Engineer: I have a 76-residue minibinder designed against structural protein P5.

The target sequence, possibly a single domain of the protein: MTAIQETRGIRNNNPGNIRHGDDWNGLAEKQPDASFCTFTEPRWGIRALAKTLLTYQRRRGIHTVRGIISRWAPPSENDTHSYIHHVAHFVGVDADETIRVEDHLFPLVSAIILHENGNNPYSNETILEAIRMARG

The starting design: QRPLTSYEQFEVAADRYHSALREGASAATIERAFNEYQVAFAINWRDYYLGRYIEDRRQGRPPSRFARRAARIARQ

The two are predicted to dock like this:
């Protein structure tokens, strides 16, 4: 495995780079990053990412990769078109294809971690555990 | 004959992974294909965003946060 510089998101146990505001389970007592949450363990940060994606579909009716990523990473500060392309390609769907987020959660979460950090240092088991926690 | 680009390698890895799923390959085979695909994704991501960084700087545009990160990684 190629050595990768630890990113801010990985250091914060918050590989989705979730911003402050919500009272997530597993938030660390100390919050050293002014912009992004710090979690006590990776599974809590990954759970928060997964729950956010589930909430997009459940509460906002967002059901395509384009819709998900447009909300997750709006274009003003992001290369949102490239992000959409990379995630859709990774999941194996067209960006405008209607999907059930629940059915694609593992590759969606994995793709977002990869895109946000440039790598994914987490085992499949860690990600699947966090997803199970997010469901319930 | 020529070496594959990082994008072409990403597409090859994608095909292997999605074919393994479609064909119902063993769990071990699917896991290996997925891990290889994640590596190819990361390499293509870095090459893509480093290219974007260079172009954005040349054009006088502020680079995206991903382009800045890829440039930082490249300086390692």
């Amino acid at each position: 495995m190629t050595a990768i510089q630890e990113t801010r998101g990985i250091r914060n146990n918050n590989p989705g780079n979730i911003r402050h505001g919500d009272d997530w389970n597993g938030l660390a007592e100390k919050q050293p990053d002014a912009s992004f949450c710090t979690f006590t363990e990776p599974r809590w940060g990954i759970r928060a990412l997964a729950k956010t994606l589930l909430t997009y579909q459940r509460r906002r009716g967002i059901h395509t990769v384009r819709g998900i990523i447009s909300r997750w990473a709006p274009p003003s500060e992001n290369d949102t078109h490239s992000y959409i392309h990379h995630v859709a390609h990774f999941v194996g769907v067209d960006a405008d294809e209607t999907i059930r987020v629940e059915d694609h959660l593992f590759p969606l979460v994995s793709a977002i971690i990869l895109h946000e950090n440039g790598n994914n240092p987490y085992s499949n088991e860690t990600i699947l555990e966090a997803i199970r926690m997010a469901r319930g | 004959q020529r070496p594959l680009t990082s994008y072409e390698q990403f597409e090859v890895a994608a095909d292997r992974y999605h074919s393994a799923l479609r064909e119902g390959a063993s769990a071990a085979t699917i896991e290996r294909a997925f891990n290889e695909y994640q590596v190819a994704f990361a390499i293509n991501w870095r090459d893509y965003y480093l290219g974007r960084y260079i172009e954005d700087r040349r054009q006088g545009r502020p680079p995206s946060r991903f382009a800045r990160r890829a440039a930082r990684i490249a300086r390692q």

How does it sit?

Analyst: The binder's second helix forms most of the interface, laying Phe34, Tyr37, Phe41, Trp45, Tyr48 and Tyr49 along a target surface that includes His86, Phe90, Leu114 and His115. Its first helix reaches target His89 and Gly92, and its third gathers around target Glu116. However plausible they sound, these structures and all the binding effects are computed predictions, not measurements.

Engineer: Binder Tyr37 hydrogen-bonds to target His89 and the Phe90 backbone, while binder Trp45 rests on target His115 and Gly118. Would you expect Y37I/W45Y to loosen the hold?

Analyst: Yes, it is predicted to loosen. Ile37 still touches target Phe90 but gives up the hydrogen bonds, and Tyr45 keeps the tryptophan's partners. The smaller ring may cover them less well, or the branched isoleucine may fit awkwardly, but this mutant cannot separate the two.

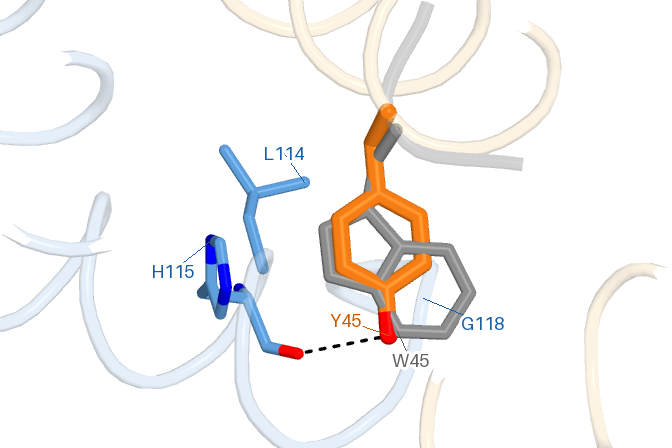
W45Y beside target Leu114, His115 and Gly118, with the old side chain gray, the new one orange and target residues blue. In every panel, a dashed line is a polar contact in that particular model; the description keeps to bonds found in a majority of the models.

Engineer: Binder Tyr49 lies against target His115 and hydrogen-bonds to it. I only have budget for mutants that improve binding. Does Y49E qualify?

Analyst: It doesn't; predicted binding drops sharply. No reliable bound arrangement emerges, so the new contacts are unknown. Glutamate probably cannot replace a ring that both covers the histidine and holds a hydroxyl beside it.

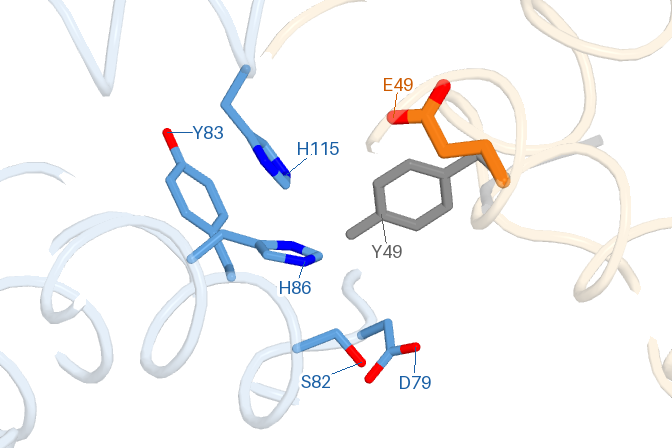
Y49E with target Asp79, Ser82, Tyr83, His86 and His115.

Engineer: Binder Glu11 only grazes target His89, as binder Glu31 does target Asn124. Is E11W/E31A harmful or helpful?

Analyst: Harmful, going by the prediction. Trp11 settles against target His89, while Ala31 stays marginal. Binder Tyr37 loses its hydrogen bond to that histidine's side chain, so the bulky ring may disturb its surroundings, though either mutation could be responsible.

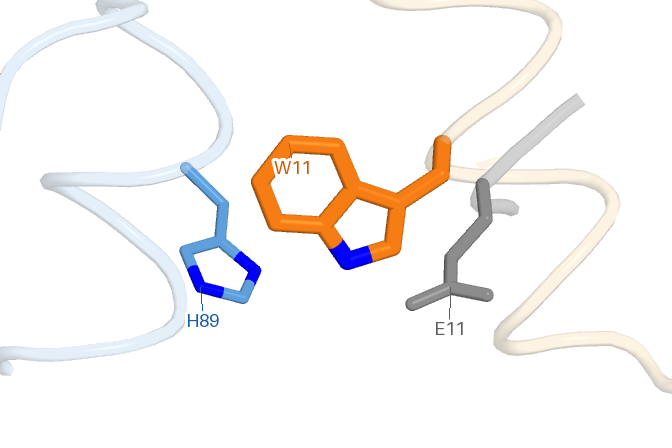
E11W next to target His89.

Engineer: Binder Ser64, in a loop, brushes target Glu77 and Asp79, and Ile73 in the third helix has no lasting target contact. Can S64V/I73V out-bind the running best?

Analyst: No, it is predicted to fall far short, with no dependable placement on the target. Such sparse original contacts don't explain that. An effect on the binder's own shape is possible.

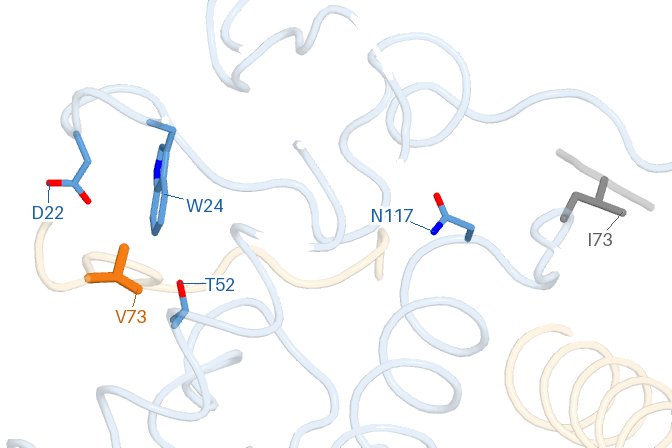
I73V, laid onto the earlier design's pose, with target Asp22, Trp24, Thr52 and Asn117.

Engineer: Binder Phe66 nestles among target Asn78, Tyr83, His115 and Glu116. Which direction does affinity move with F66R?

Analyst: Steeply downward, as computed, and the binding geometry becomes uncertain. Arginine could in principle pair with target Glu116, but this site seems to need a flat, nonpolar ring more than another charge.

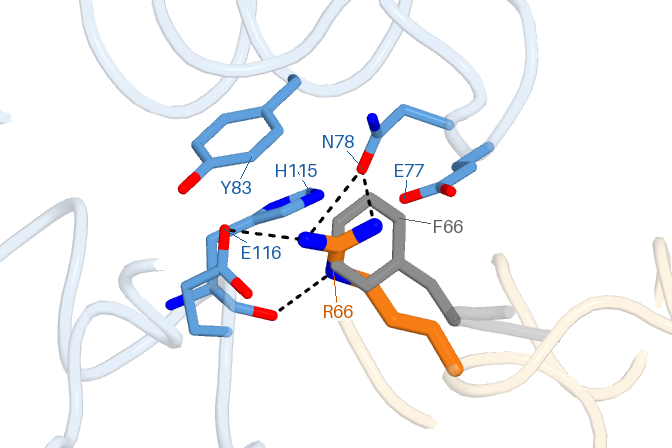
F66R among target Glu77, Asn78, Tyr83, His115 and Glu116.

Engineer: Binder Phe34 presses on target Phe90, Phe106 and Asn124, whereas binder Arg46 has no consistent partner on the target. Is binding impaired by F34I/R46F?

Analyst: Yes, modelled binding is impaired. Ile34 keeps both target phenylalanines but no longer reaches Asn124, and Phe46 finds nothing steady to touch. Binder Gln38 loses its hydrogen bond to target Asn120, although binder Tyr7 gains one to target His85. Shorter reach at position 34 is a plausible cause, but the other mutation may contribute.

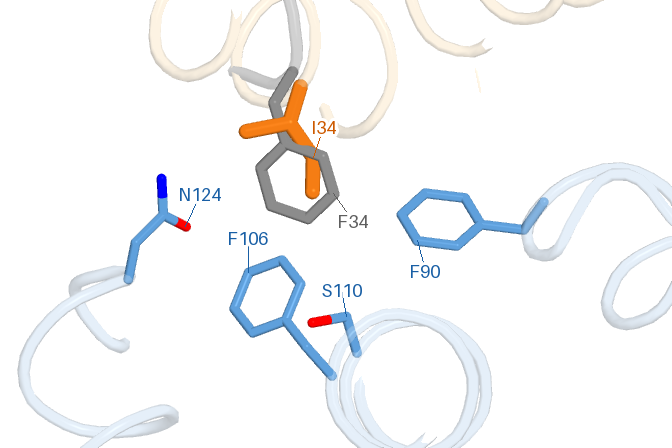
F34I with target Phe90, Phe106, Ser110 and Asn124.

Engineer: Binder Phe41 sits amid target His86, Phe90, Leu114 and His115, and the binder's terminal Gln76 hydrogen-bonds to target Gln5. Would you expect F41L/Q76G to loosen the hold?

Analyst: Yes, the expected hold is much looser, and the mutant cannot be placed with confidence. I suspect leucine underfills the central space that the ring occupies, though the loss of the glutamine is mixed in.

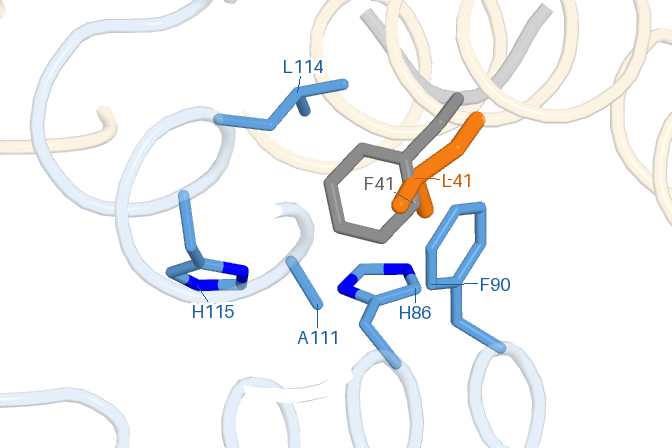
F41L amid target His86, Phe90, Ala111, Leu114 and His115.

Engineer: Binder Glu31 and Asn44 scarcely reach target Asn124 and His86, respectively. Does E31D/N44H qualify for my budget?

Analyst: It qualifies; predicted binding goes up. His44 hydrogen-bonds to target His86, while Asp31 remains peripheral. Histidine's longer reach is the likelier explanation, although neither mutation appears alone. Both carry forward into the new running best.

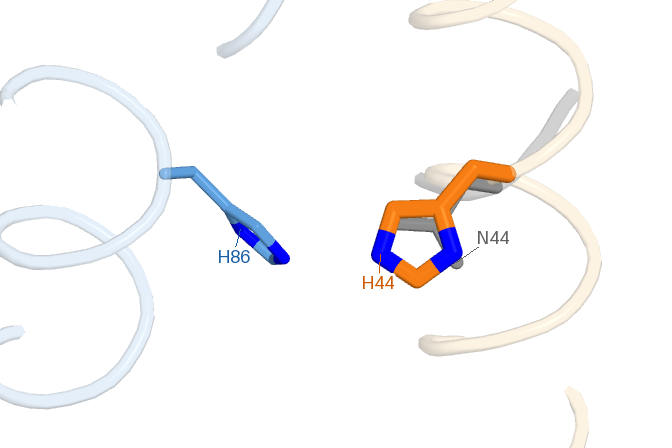
N44H beside target His86.

Engineer: In that design, binder Asn35 skims target Asn124, and binder Arg52 hydrogen-bonds to target Ser82. Is N35T/R52Q harmful or helpful?

Analyst: Harmful, the prediction suggests. Thr35 has no stable contact, and Gln52 loses the hydrogen bond and just brushes target Asp79. A long, positive side chain may suit that acidic neighbourhood better, and threonine is also a relatively poor helix former.

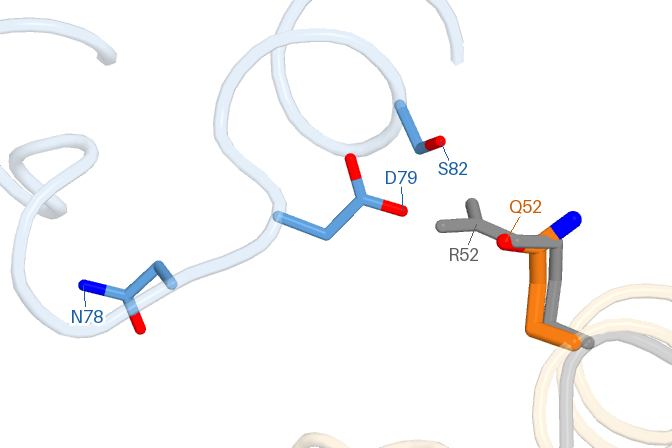
R52Q near target Asn78, Asp79 and Ser82.

Engineer: Binder Phe34 now touches target Phe90, Phe106, Ser110 and Asn124. Binder Trp45 covers target His115 and Gly118 and bonds to the His115 backbone. Can F34H/W45E out-bind the running best?

Analyst: No, its computed binding falls short by a wide margin. His34 keeps target Phe106 and hydrogen-bonds to Asn124, but leaves Phe90 and Ser110. Glu45 bonds to target His86 and His115 but leaves Gly118. The new polar contacts apparently fail to repay the lost nonpolar coverage.

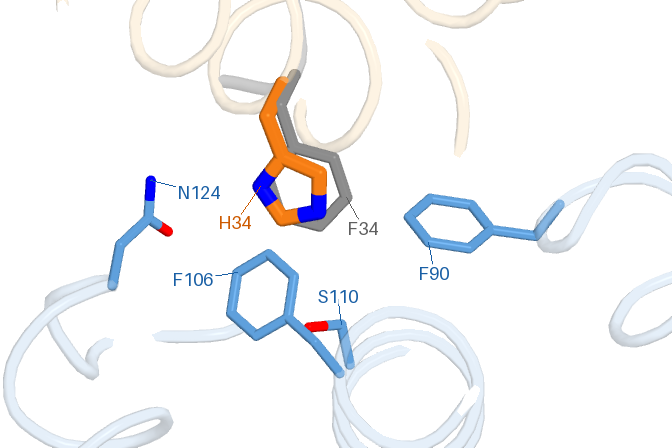
F34H with target Phe90, Phe106, Ser110 and Asn124.

Engineer: In the running best, binder Phe66 lies against target Asp79, Tyr83, His115 and Glu116. Which way does affinity move with F66Y?

Analyst: Downward in the prediction, and by a lot. Tyr66 retains most of the packing and hydrogen-bonds to target Asn78 and Glu116, while binder Phe41 picks up target Ala111. Those contacts don't explain the loss. Stripping water from the hydroxyl may cost more than its bonds return, which would fit polar arginine also faring badly here.

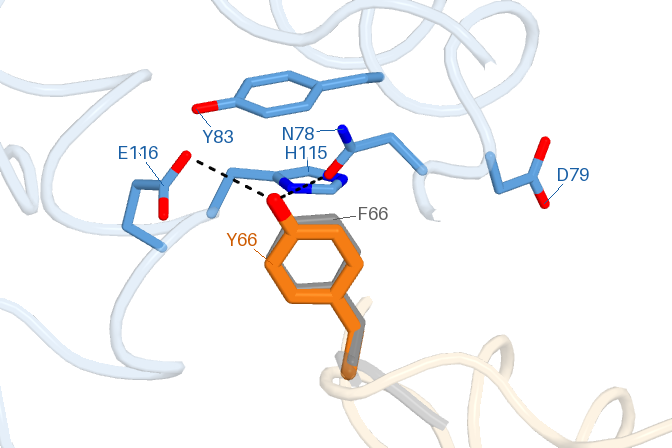
F66Y among target Asn78, Asp79, Tyr83, His115 and Glu116.

Engineer: Binder Trp45 still spans target His115 and Gly118, and binder Ser64 has only a glancing contact with target Asp79. Is binding impaired by W45K/S64E?

Analyst: Yes, it is predicted to be severely impaired, with no trustworthy bound structure. Lysine lacks tryptophan's broad face, which may matter. Every mutant replacing Trp45 loses ground, but each carries a second mutation, and both mutants replacing Ser64 also do badly.

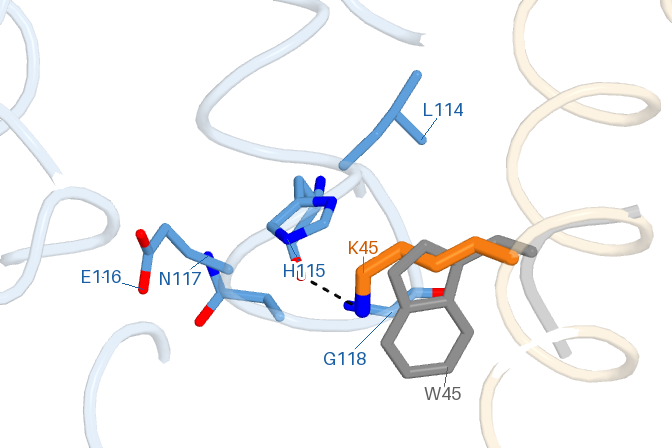
W45K beside target Leu114, His115, Glu116, Asn117 and Gly118.

Engineer: Binder Tyr37 leans on target Phe90 and hydrogen-bonds to the backbone there and at His89. Would you expect Y37L to loosen the hold?

Analyst: No, it tightens the modelled hold, and Y37L joins the running best. Leu37 keeps the contact with target Phe90 without those bonds. Binder His18 gains hydrogen bonds to the backbone of target Val91 and Gly92, and binder His44 now rests against target His86. A smaller nonpolar side chain may let its neighbours settle closer. The earlier Y37I/W45Y loss therefore probably reflects isoleucine's shape or the change at 45, more than the missing hydroxyl.

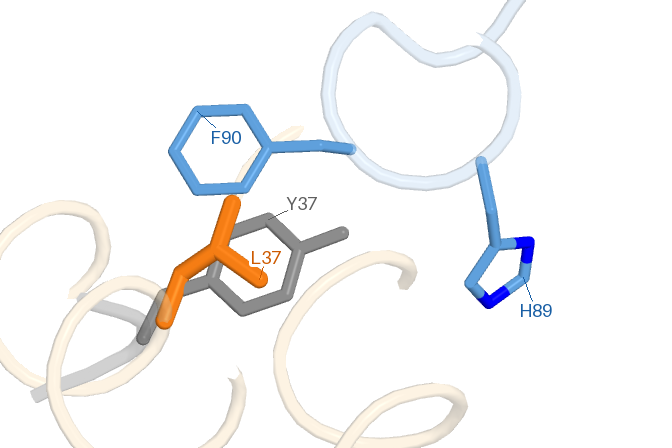
Y37L next to target His89 and Phe90.

Engineer: Binder His18 now bonds to the backbone of target Phe90, Val91 and Gly92. Binder Arg69 bonds to the backbone of target Gln5 and touches Thr7. Does H18Y/R69S earn a place in my budget?

Analyst: It doesn't; predicted binding is about flat, so the running best stays. Tyr18 keeps the bonds to target Phe90 and Val91, Ser69 has no persistent contact, and binder Phe66 adds target Asn78. Arg69 seems dispensable, unless the two mutations offset each other.

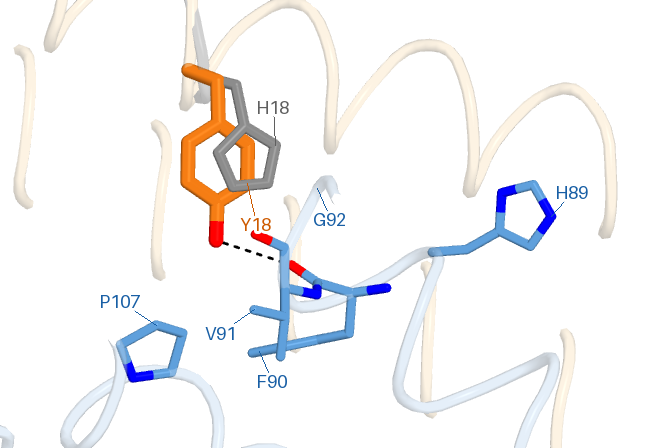
H18Y with target His89, Phe90, Val91, Gly92 and Pro107.

Engineer: Binder Ala14 makes only faint contact with target His89. Is A14Y harmful or helpful?

Analyst: Very harmful, as modelled. Tyr14 reaches target Gly92, but binder His18 loses its bonds to the backbone of target Phe90 and Val91. Gains elsewhere, including binder Tyr7 against target His89, don't compensate. The large ring probably crowds His18 out of position.

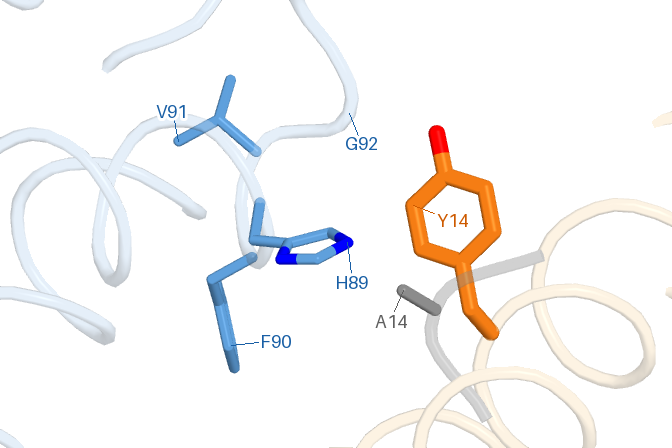
A14Y beside target His89, Phe90, Val91 and Gly92.

Engineer: Binder Glu11 now rests on target His89, and binder Asp31 hardly meets target Asn124. Can E11Q/D31S out-bind the running best?

Analyst: No, the prediction is roughly a tie, and neither mutation is kept. Gln11 and Ser31 only graze those same partners, which suggests that neither negative charge is essential.

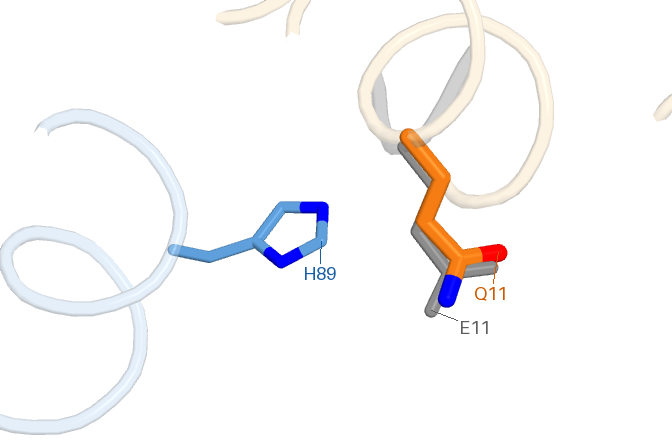
E11Q next to target His89.

Engineer: Which design comes out best overall?

Analyst: The one carrying E31D/Y37L/N44H, which is predicted to bind far better than the start and has a confidently modelled interface.

Its sequence: QRPLTSYEQFEVAADRYHSALREGASAATIDRAFNELQVAFAIHWRDYYLGRYIEDRRQGRPPSRFARRAARIARQ

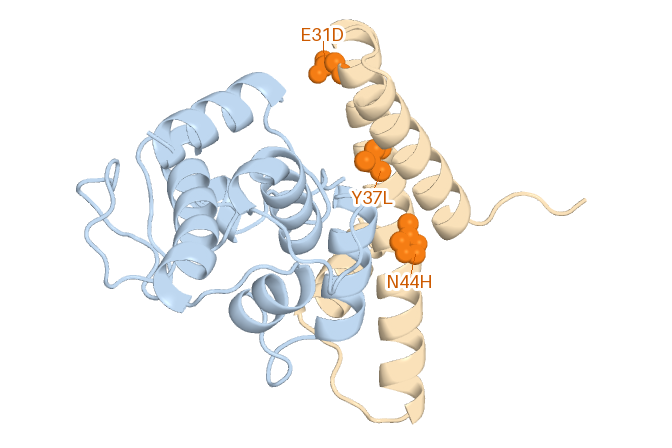
The whole final complex, with the target pale blue, the binder pale orange and the side chains that differ from the start as orange spheres.

Engineer: So what does this target want from a binder?

Analyst: The predictions favor a largely aromatic face over target His86, Phe90, Leu114 and His115. Single mutations most clearly support binder Tyr49 and Phe66, where even an added hydroxyl at 66 is costly. Binder Phe34, Phe41 and Trp45 also appear to need their large rings, though that evidence comes from paired mutations.

Around that core, they favor leucine at binder position 37 against target Phe90, histidine at 44 reaching target His86, and probably arginine at 52 near target Asp79. Binder position 18 suits a ring that can hydrogen-bond to the target backbone, with a small residue at 14 leaving it room. Binder positions 11 and 31 seem to tolerate modest polar changes.

They argue against putting charged or more polar residues in place of the core rings, adding bulk at binder position 14, or assuming that residues with little contact, such as binder Ser64 and Ile73, are free to change. Extra hydrogen bonds alone do not promise better predicted binding.